# Designing a minibinder against an exonuclease domain-containing protein

The target is an exonuclease domain-containing protein from Rhodospirillales.

Target sequence: MRGDDHALIVMDLEWTAWEGSWQRHWTGPGEEMEVVQIGAVRLADTPGLEELGAFEILVRPRINPTLDRYFTDLTGITQDRLDREGVDLKVALGEFAEFIAPSTEAFGFGDEFTHIVTNCQLYGLANPFADCKCDDVRAVVMAHLGVEWVPNSSDLPELMDFTPPGAMHQGLSDSRCVAEALRRARKVGRF

Starting binder sequence: MSKKLTKEEKKEFRKAFRMANKLIREVKKDMTPEEEAKLMESLSGQTPAEVMKIVKKFKKEIEKR

All structures and changes in binding described here are computed predictions rather than measurements.

## Arginine 14 to lysine

In terms of binding the target, arginine 14 to lysine is predicted to leave the binder on par with the starting design, our incumbent. From the binder's first helix, Arg14 forms salt bridges with target Glu158 and Asp161 and a hydrogen bond to the Glu158 backbone. Lysine keeps only the Asp161 bridge, and binder Ser44 loses its hydrogen bond to target Arg138. A positive charge seems sufficient beside this acidic patch, but the incumbent stays.

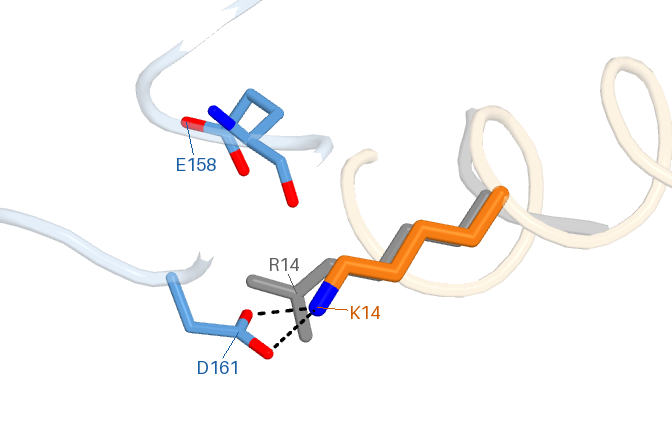
Arginine 14 to lysine beside target Glu158 and Asp161, with the old side chain in gray, the new one in orange and target residues in blue. Only one of the repeated predictions is pictured each time, with dashes for its possible hydrogen bonds; the description keeps to bonds found in a majority of the models.

## Isoleucine 24 to lysine and leucine 43 to glutamine

When isoleucine 24 to lysine and leucine 43 to glutamine are introduced together, predicted binding weakens. Binder Ile24, in the first helix, and Leu43, in the second, both rest against target Trp149, and Ile24 also meets Glu148. The candidate cannot be placed reliably on the target. Polar side chains probably make a poorer cover for the indole ring, though either substitution could be responsible.

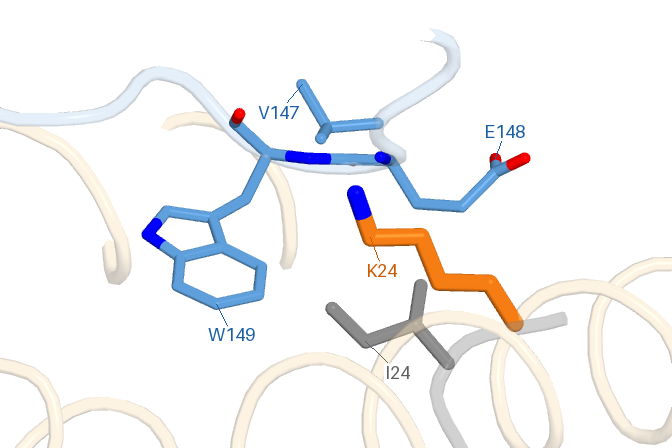
Isoleucine 24 to lysine, laid onto the earlier design's pose, with target Val147, Glu148 and Trp149.

## Valine 51 to phenylalanine

For valine 51 to phenylalanine, computed binding is lower. Val51 reaches target Trp149 from the binder's third helix, so all three helices converge on this ring. Phenylalanine is also hydrophobic but considerably larger, and I suspect it crowds the site. The candidate's position on the target is too uncertain to confirm that.

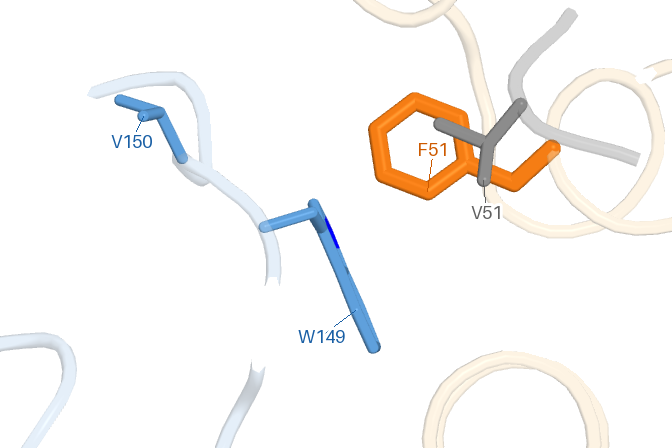
Valine 51 to phenylalanine, with target Trp149 and Val150.

## Asparagine 21 to valine

As for asparagine 21 to valine, this candidate is expected to bind more loosely. Asn21, in the binder's first helix, hydrogen-bonds to the backbone of target Gly146 and Glu148 and lies against Val147 and Glu148. No dependable binding arrangement emerges with valine. Its side chain cannot hydrogen-bond, so it would presumably leave the target loop's exposed backbone without a partner.

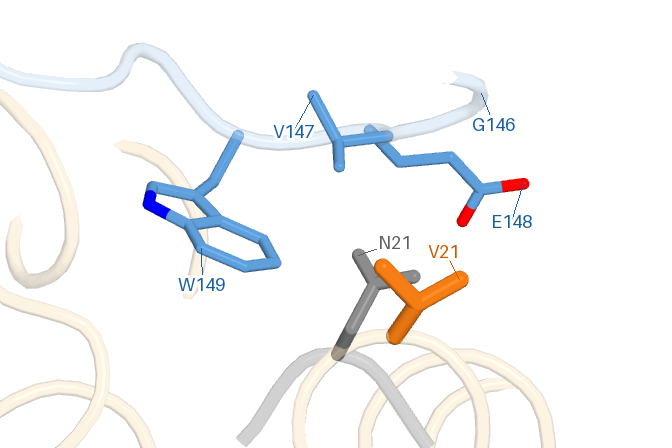
Asparagine 21 to valine, alongside the target loop from Gly146 to Trp149.

## Arginine 14 to leucine and alanine 20 to tyrosine

Introduce arginine 14 to leucine with alanine 20 to tyrosine, both in the first helix, and the prediction is a decline in binding. Leucine gives up the charge that pairs with target Glu158 and Asp161, while tyrosine adds a large ring where binder Ala20 sits against target Trp149. Lost charge and crowding are both plausible causes, but the modelled complex is unreliable and cannot separate them.

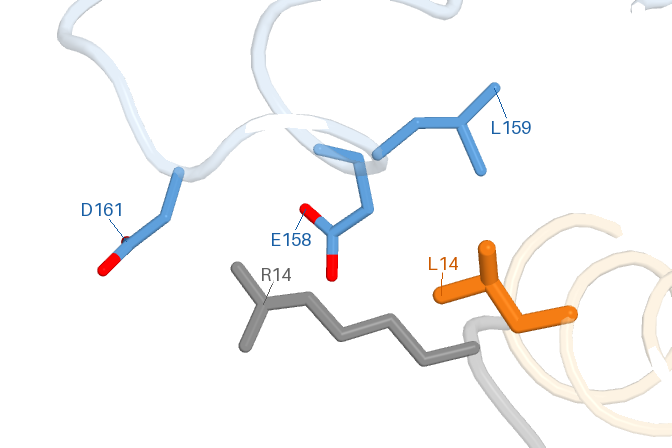
Arginine 14 to leucine, with target Glu158, Leu159 and Asp161.

## Serine 44 to aspartate

With serine 44 to aspartate, predicted binding improves greatly. Ser44, in the loop after the binder's second helix, hydrogen-bonds to target Arg138 and, through its backbone, to Trp22. Aspartate replaces these with a salt bridge to Arg138, and that charge pairing is the likely source of the gain.

The surroundings adjust too. Binder Asn21 gains a hydrogen bond to the Trp149 backbone and stops packing against Glu148, while binder Gly45 and Gln46 lose backbone hydrogen bonds to target Val150 and Trp149. This candidate becomes the incumbent.

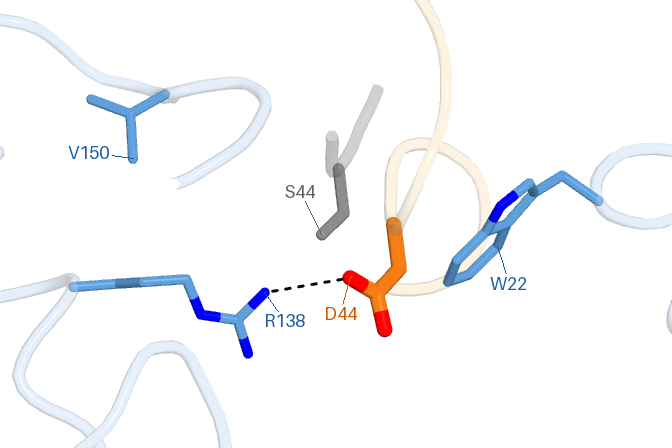
Serine 44 to aspartate, with target Trp22, Arg138 and Val150.

## Serine 2 to glycine

Serine 2 to glycine presumably leaves the binder level with the incumbent in predicted binding. Ser2, in the binder's N-terminal tail, only grazes target Ala167, and glycine makes no lasting contact. There appears to be little to lose here, and the incumbent keeps its serine.

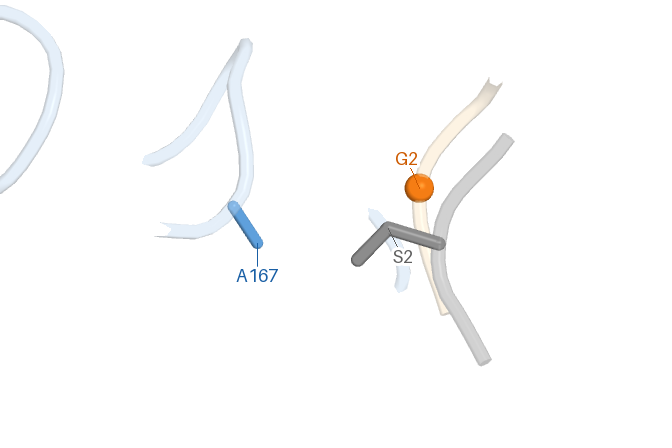
Serine 2 to glycine, near target Ala167.

## Asparagine 21 to glycine

When asparagine 21 to glycine enters the incumbent, modelled binding weakens sharply. Asn21 now contacts target Val147 and hydrogen-bonds to the backbone of Glu148 and Trp149, whereas glycine merely brushes the last two. Binder Arg25 also loses its bond to the Gly146 backbone, although binder Gln46 recovers its own to Trp149. As with valine, the missing amide is the likely problem, and glycine may also loosen the helix.

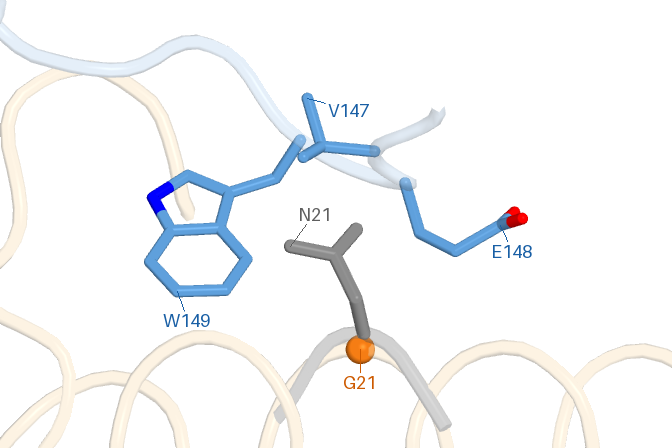
Asparagine 21 to glycine, with target Val147, Glu148 and Trp149.

## Leucine 5 to arginine and aspartate 44 to tryptophan

For leucine 5 to arginine combined with aspartate 44 to tryptophan, predicted binding is higher. Leu5, in the binder's tail, has no persistent contact, but arginine forms a salt bridge with target Asp155. Trp44 trades the Arg138 salt bridge for broad packing against target Arg138, Met142 and Trp149, a surface well suited to a large, flat ring. Binder Leu43 also gains a backbone hydrogen bond to Trp149. This comparison cannot divide the credit, and both substitutions pass into the new incumbent.

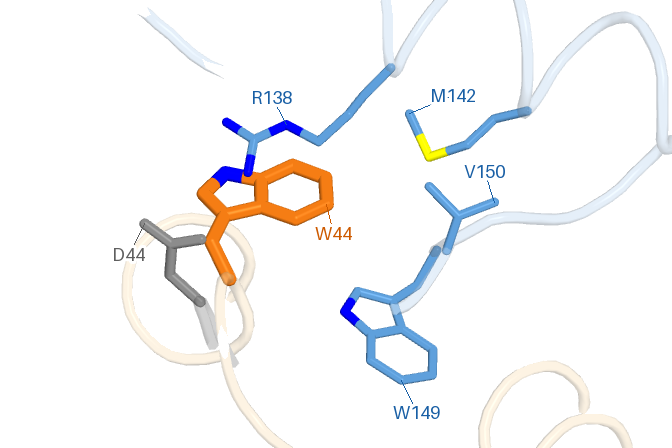
Aspartate 44 to tryptophan, with target Arg138, Met142, Trp149 and Val150.

## Arginine 25 to lysine and lysine 38 to aspartate

As for arginine 25 to lysine with lysine 38 to aspartate, the candidate is expected to bind much like the incumbent. In the first helix, Lys25 still lies against target Glu148 but lacks arginine's salt bridge to it and hydrogen bond to the Gly146 backbone. Binder Phe13 also slips off target Pro151. Position 38, in the second helix, makes no sustained contact with either side chain. The lost bonds seem dispensable in this pairing, and neither substitution is kept.

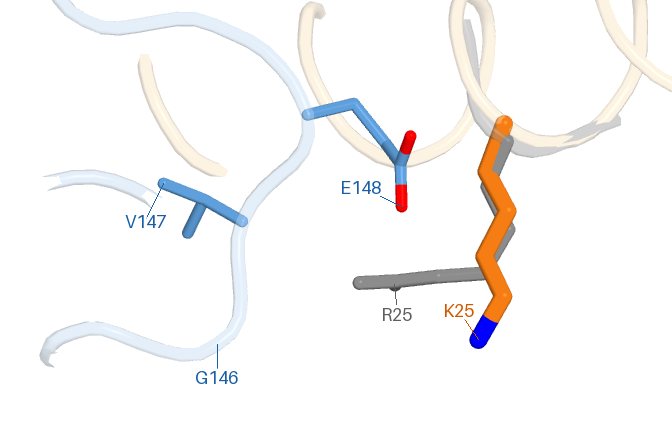
Arginine 25 to lysine, with target Gly146, Val147 and Glu148.

## Glutamate 41 to tyrosine

Introduce glutamate 41 to tyrosine and you get a steep decline in computed binding. Glu41, in the binder's second helix, does not regularly meet the target, while tyrosine stacks against target His25 and hydrogen-bonds to it.

Elsewhere, binder Asn21 exchanges its hydrogen bond to the Trp149 backbone for one to Gly146, and binder Phe13 and Arg14 lose packing against Pro151 and Glu158. Binder Arg5 gains a salt bridge to Glu158, and Ala20 meets Trp149. Reaching His25 may shift the binder out of a better fit, though the contacts alone do not explain so large a drop.

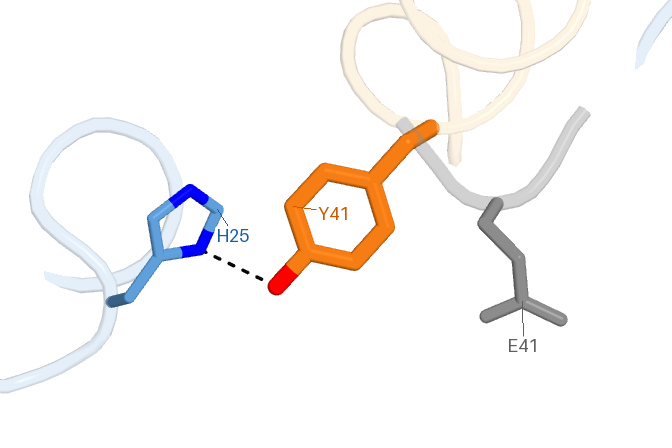
Glutamate 41 to tyrosine, beside target His25.

## Leucine 43 to glutamate and tryptophan 44 to tyrosine

With leucine 43 to glutamate and tryptophan 44 to tyrosine, predicted binding suffers badly. Glu43 still touches target Trp149, but now sets a charge against the ring and lacks the backbone hydrogen bond. Tyr44 keeps target Arg138 but leaves Met142 and Trp149 for Trp15 and Trp22. Binder Met40 loses Trp149, and binder Glu50 its hydrogen bond to Gln23. Despite new contacts from binder Arg5 to Glu158 and Ala20 to Trp149, the enclosure around Trp149 seems to loosen, through either substitution or both.

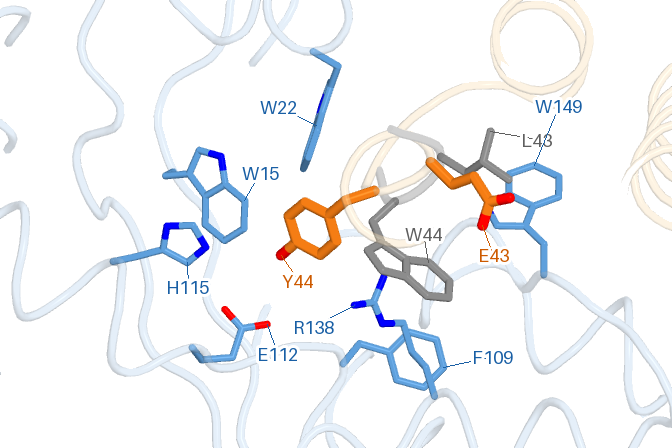
Tryptophan 44 to tyrosine and leucine 43 to glutamate, with target residues including Trp15, Trp22, Arg138 and Trp149.

## Tryptophan 44 to serine

In terms of binding, tryptophan 44 to serine is predicted to make the binder far inferior to the incumbent. Where the indole covers target Arg138, Met142 and Trp149, serine only skims Trp22 and Arg138. Binder Met40 loses its contact with Trp149, and Leu43 its backbone hydrogen bond. This candidate isolates position 44, and suggests that serine falls short because it offers neither aspartate's charge nor tryptophan's surface.

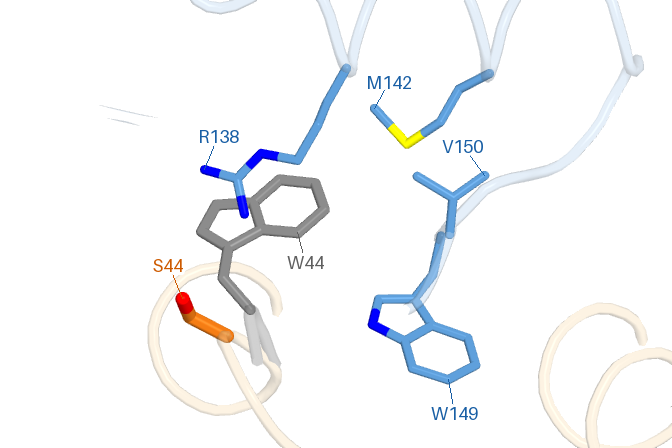
Tryptophan 44 to serine, with target Arg138, Met142, Trp149 and Val150.

## Arginine 5 to histidine

When arginine 5 to histidine is introduced, expected binding weakens. The salt bridge from the binder's tail to target Asp155 disappears, and nothing stable replaces it. Histidine is shorter and mostly uncharged at neutral pH, so the result suggests that arginine's reach and charge make a contribution of their own.

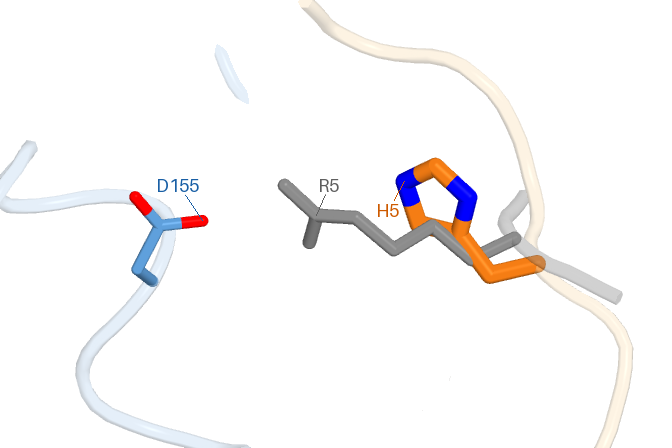
Arginine 5 to histidine, near target Asp155.

## Asparagine 21 to serine

For asparagine 21 to serine, modelled binding is much lower. Serine keeps the contact with target Val147 and the hydrogen bond to the Glu148 backbone, but misses the one to Trp149. Binder Trp44 loses Trp149, Phe13 loses Pro151, and Arg14 loses its salt bridge to Glu158. New contacts from binder Arg5 to Glu158 and Ala20 to Trp149 do not compensate. Polarity alone is apparently insufficient, probably because a short hydroxyl cannot span the backbone groups that the amide reaches.

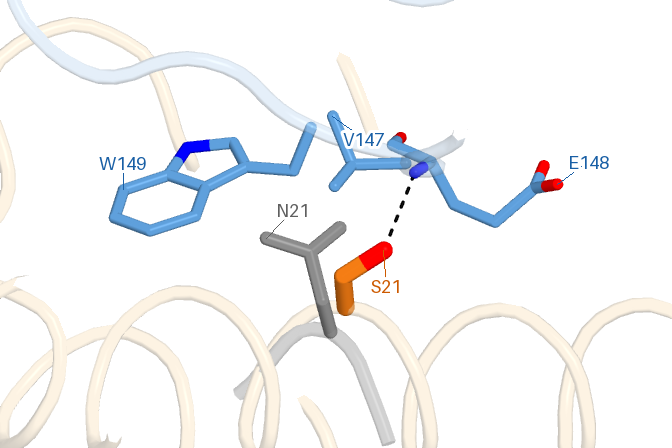
Asparagine 21 to serine, with target Val147, Glu148 and Trp149.

## Lysine 3 to arginine

As for lysine 3 to arginine, the candidate is predicted to bind about as well as the incumbent. Lys3, in the binder's tail, has no consistent partner, and arginine makes only glancing contact with target Asp73. The charge is unchanged and the encounter presumably too fleeting to matter, so lysine stays.

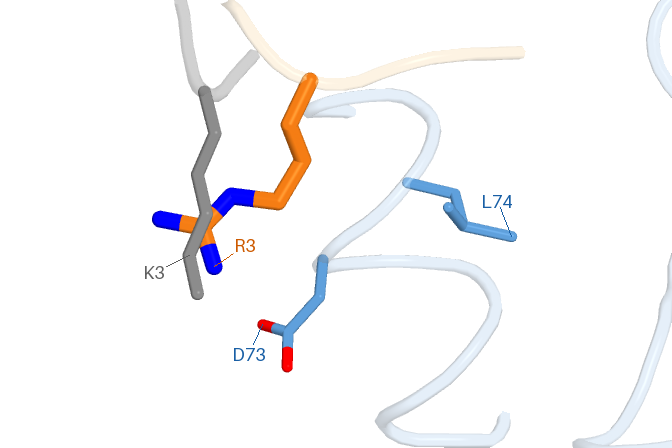
Lysine 3 to arginine, near target Asp73 and Leu74.

## Lysine 10 to asparagine and phenylalanine 17 to tyrosine

Introduce lysine 10 to asparagine with phenylalanine 17 to tyrosine, and predicted binding falls steeply. Both sit in the first helix. Asn10 keeps lysine's contact with target Glu158 and adds a hydrogen bond. Tyr17 keeps phenylalanine's contacts with target Val147, Trp149, Pro151 and Leu159, and adds a hydrogen bond to the Trp149 backbone.

However, although binder Ala20 gains Trp149, Trp44 loses both Met142 and Trp149, and Glu50 loses Gln23. The hydroxyl may disturb a snug hydrophobic pocket, or the lost positive charge near Glu158 may matter; the pair leaves this open.

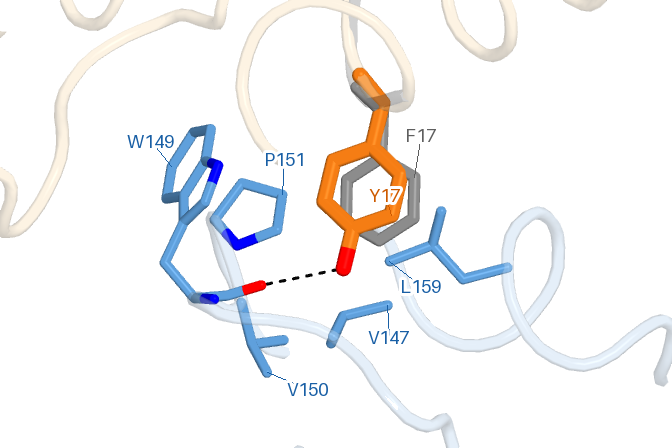
Phenylalanine 17 to tyrosine, with target Val147, Trp149, Val150, Pro151 and Leu159.

## The final design

The best design overall is the candidate that brought in Arg5 and Trp44. It differs from the start by leucine 5 to arginine and serine 44 to tryptophan, the latter by way of aspartate. Its modelled interface is confident, and it is predicted to bind far better than the starting design.

Final binder sequence: MSKKRTKEEKKEFRKAFRMANKLIREVKKDMTPEEEAKLMESLWGQTPAEVMKIVKKFKKEIEKR

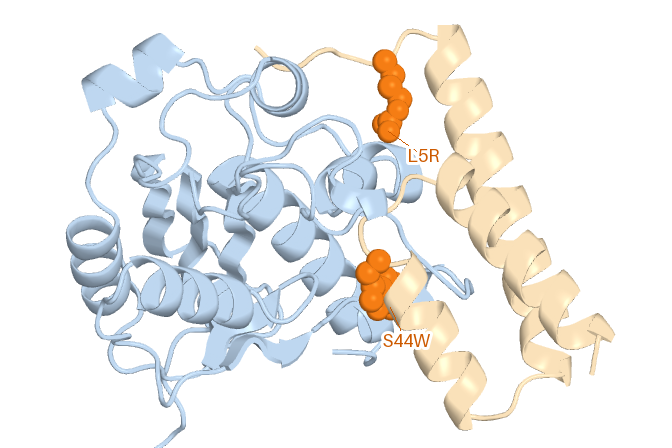
The final complex, with the target in pale blue, the binder in pale orange and side chains that differ from the start as orange spheres.

## What this target wants from a binder

The predictions favor a close hydrophobic enclosure around target Trp149, built from binder Phe17, Ile24, Met40, Leu43, Trp44, Pro48 and Val51, with Phe13 and Phe17 extending over target Pro151 and Leu159. At position 44, tryptophan spans target Arg138, Met142 and Trp149, while aspartate offers another solution by pairing with Arg138. At position 21, asparagine is preferred to every alternative tried, apparently for its hydrogen bonds to the target loop's backbone.

Around this core, the models favor positive side chains facing the target's acidic residues: Arg5 for Asp155, arginine or lysine at 14 for the Glu158 and Asp161 patch, and basic residues at 25 and 28 beside Glu148. Positions 2, 3 and 38 seem tolerant of the changes tried.

The predictions argue against serine at 44, phenylalanine at 51 and tyrosine at 41. Polar or bulkier replacements at 17, 20, 24 and 43 also look risky, though they were tried only in pairs. Above all, they favor preserving the fit around Trp149 over adding a contact that disturbs it.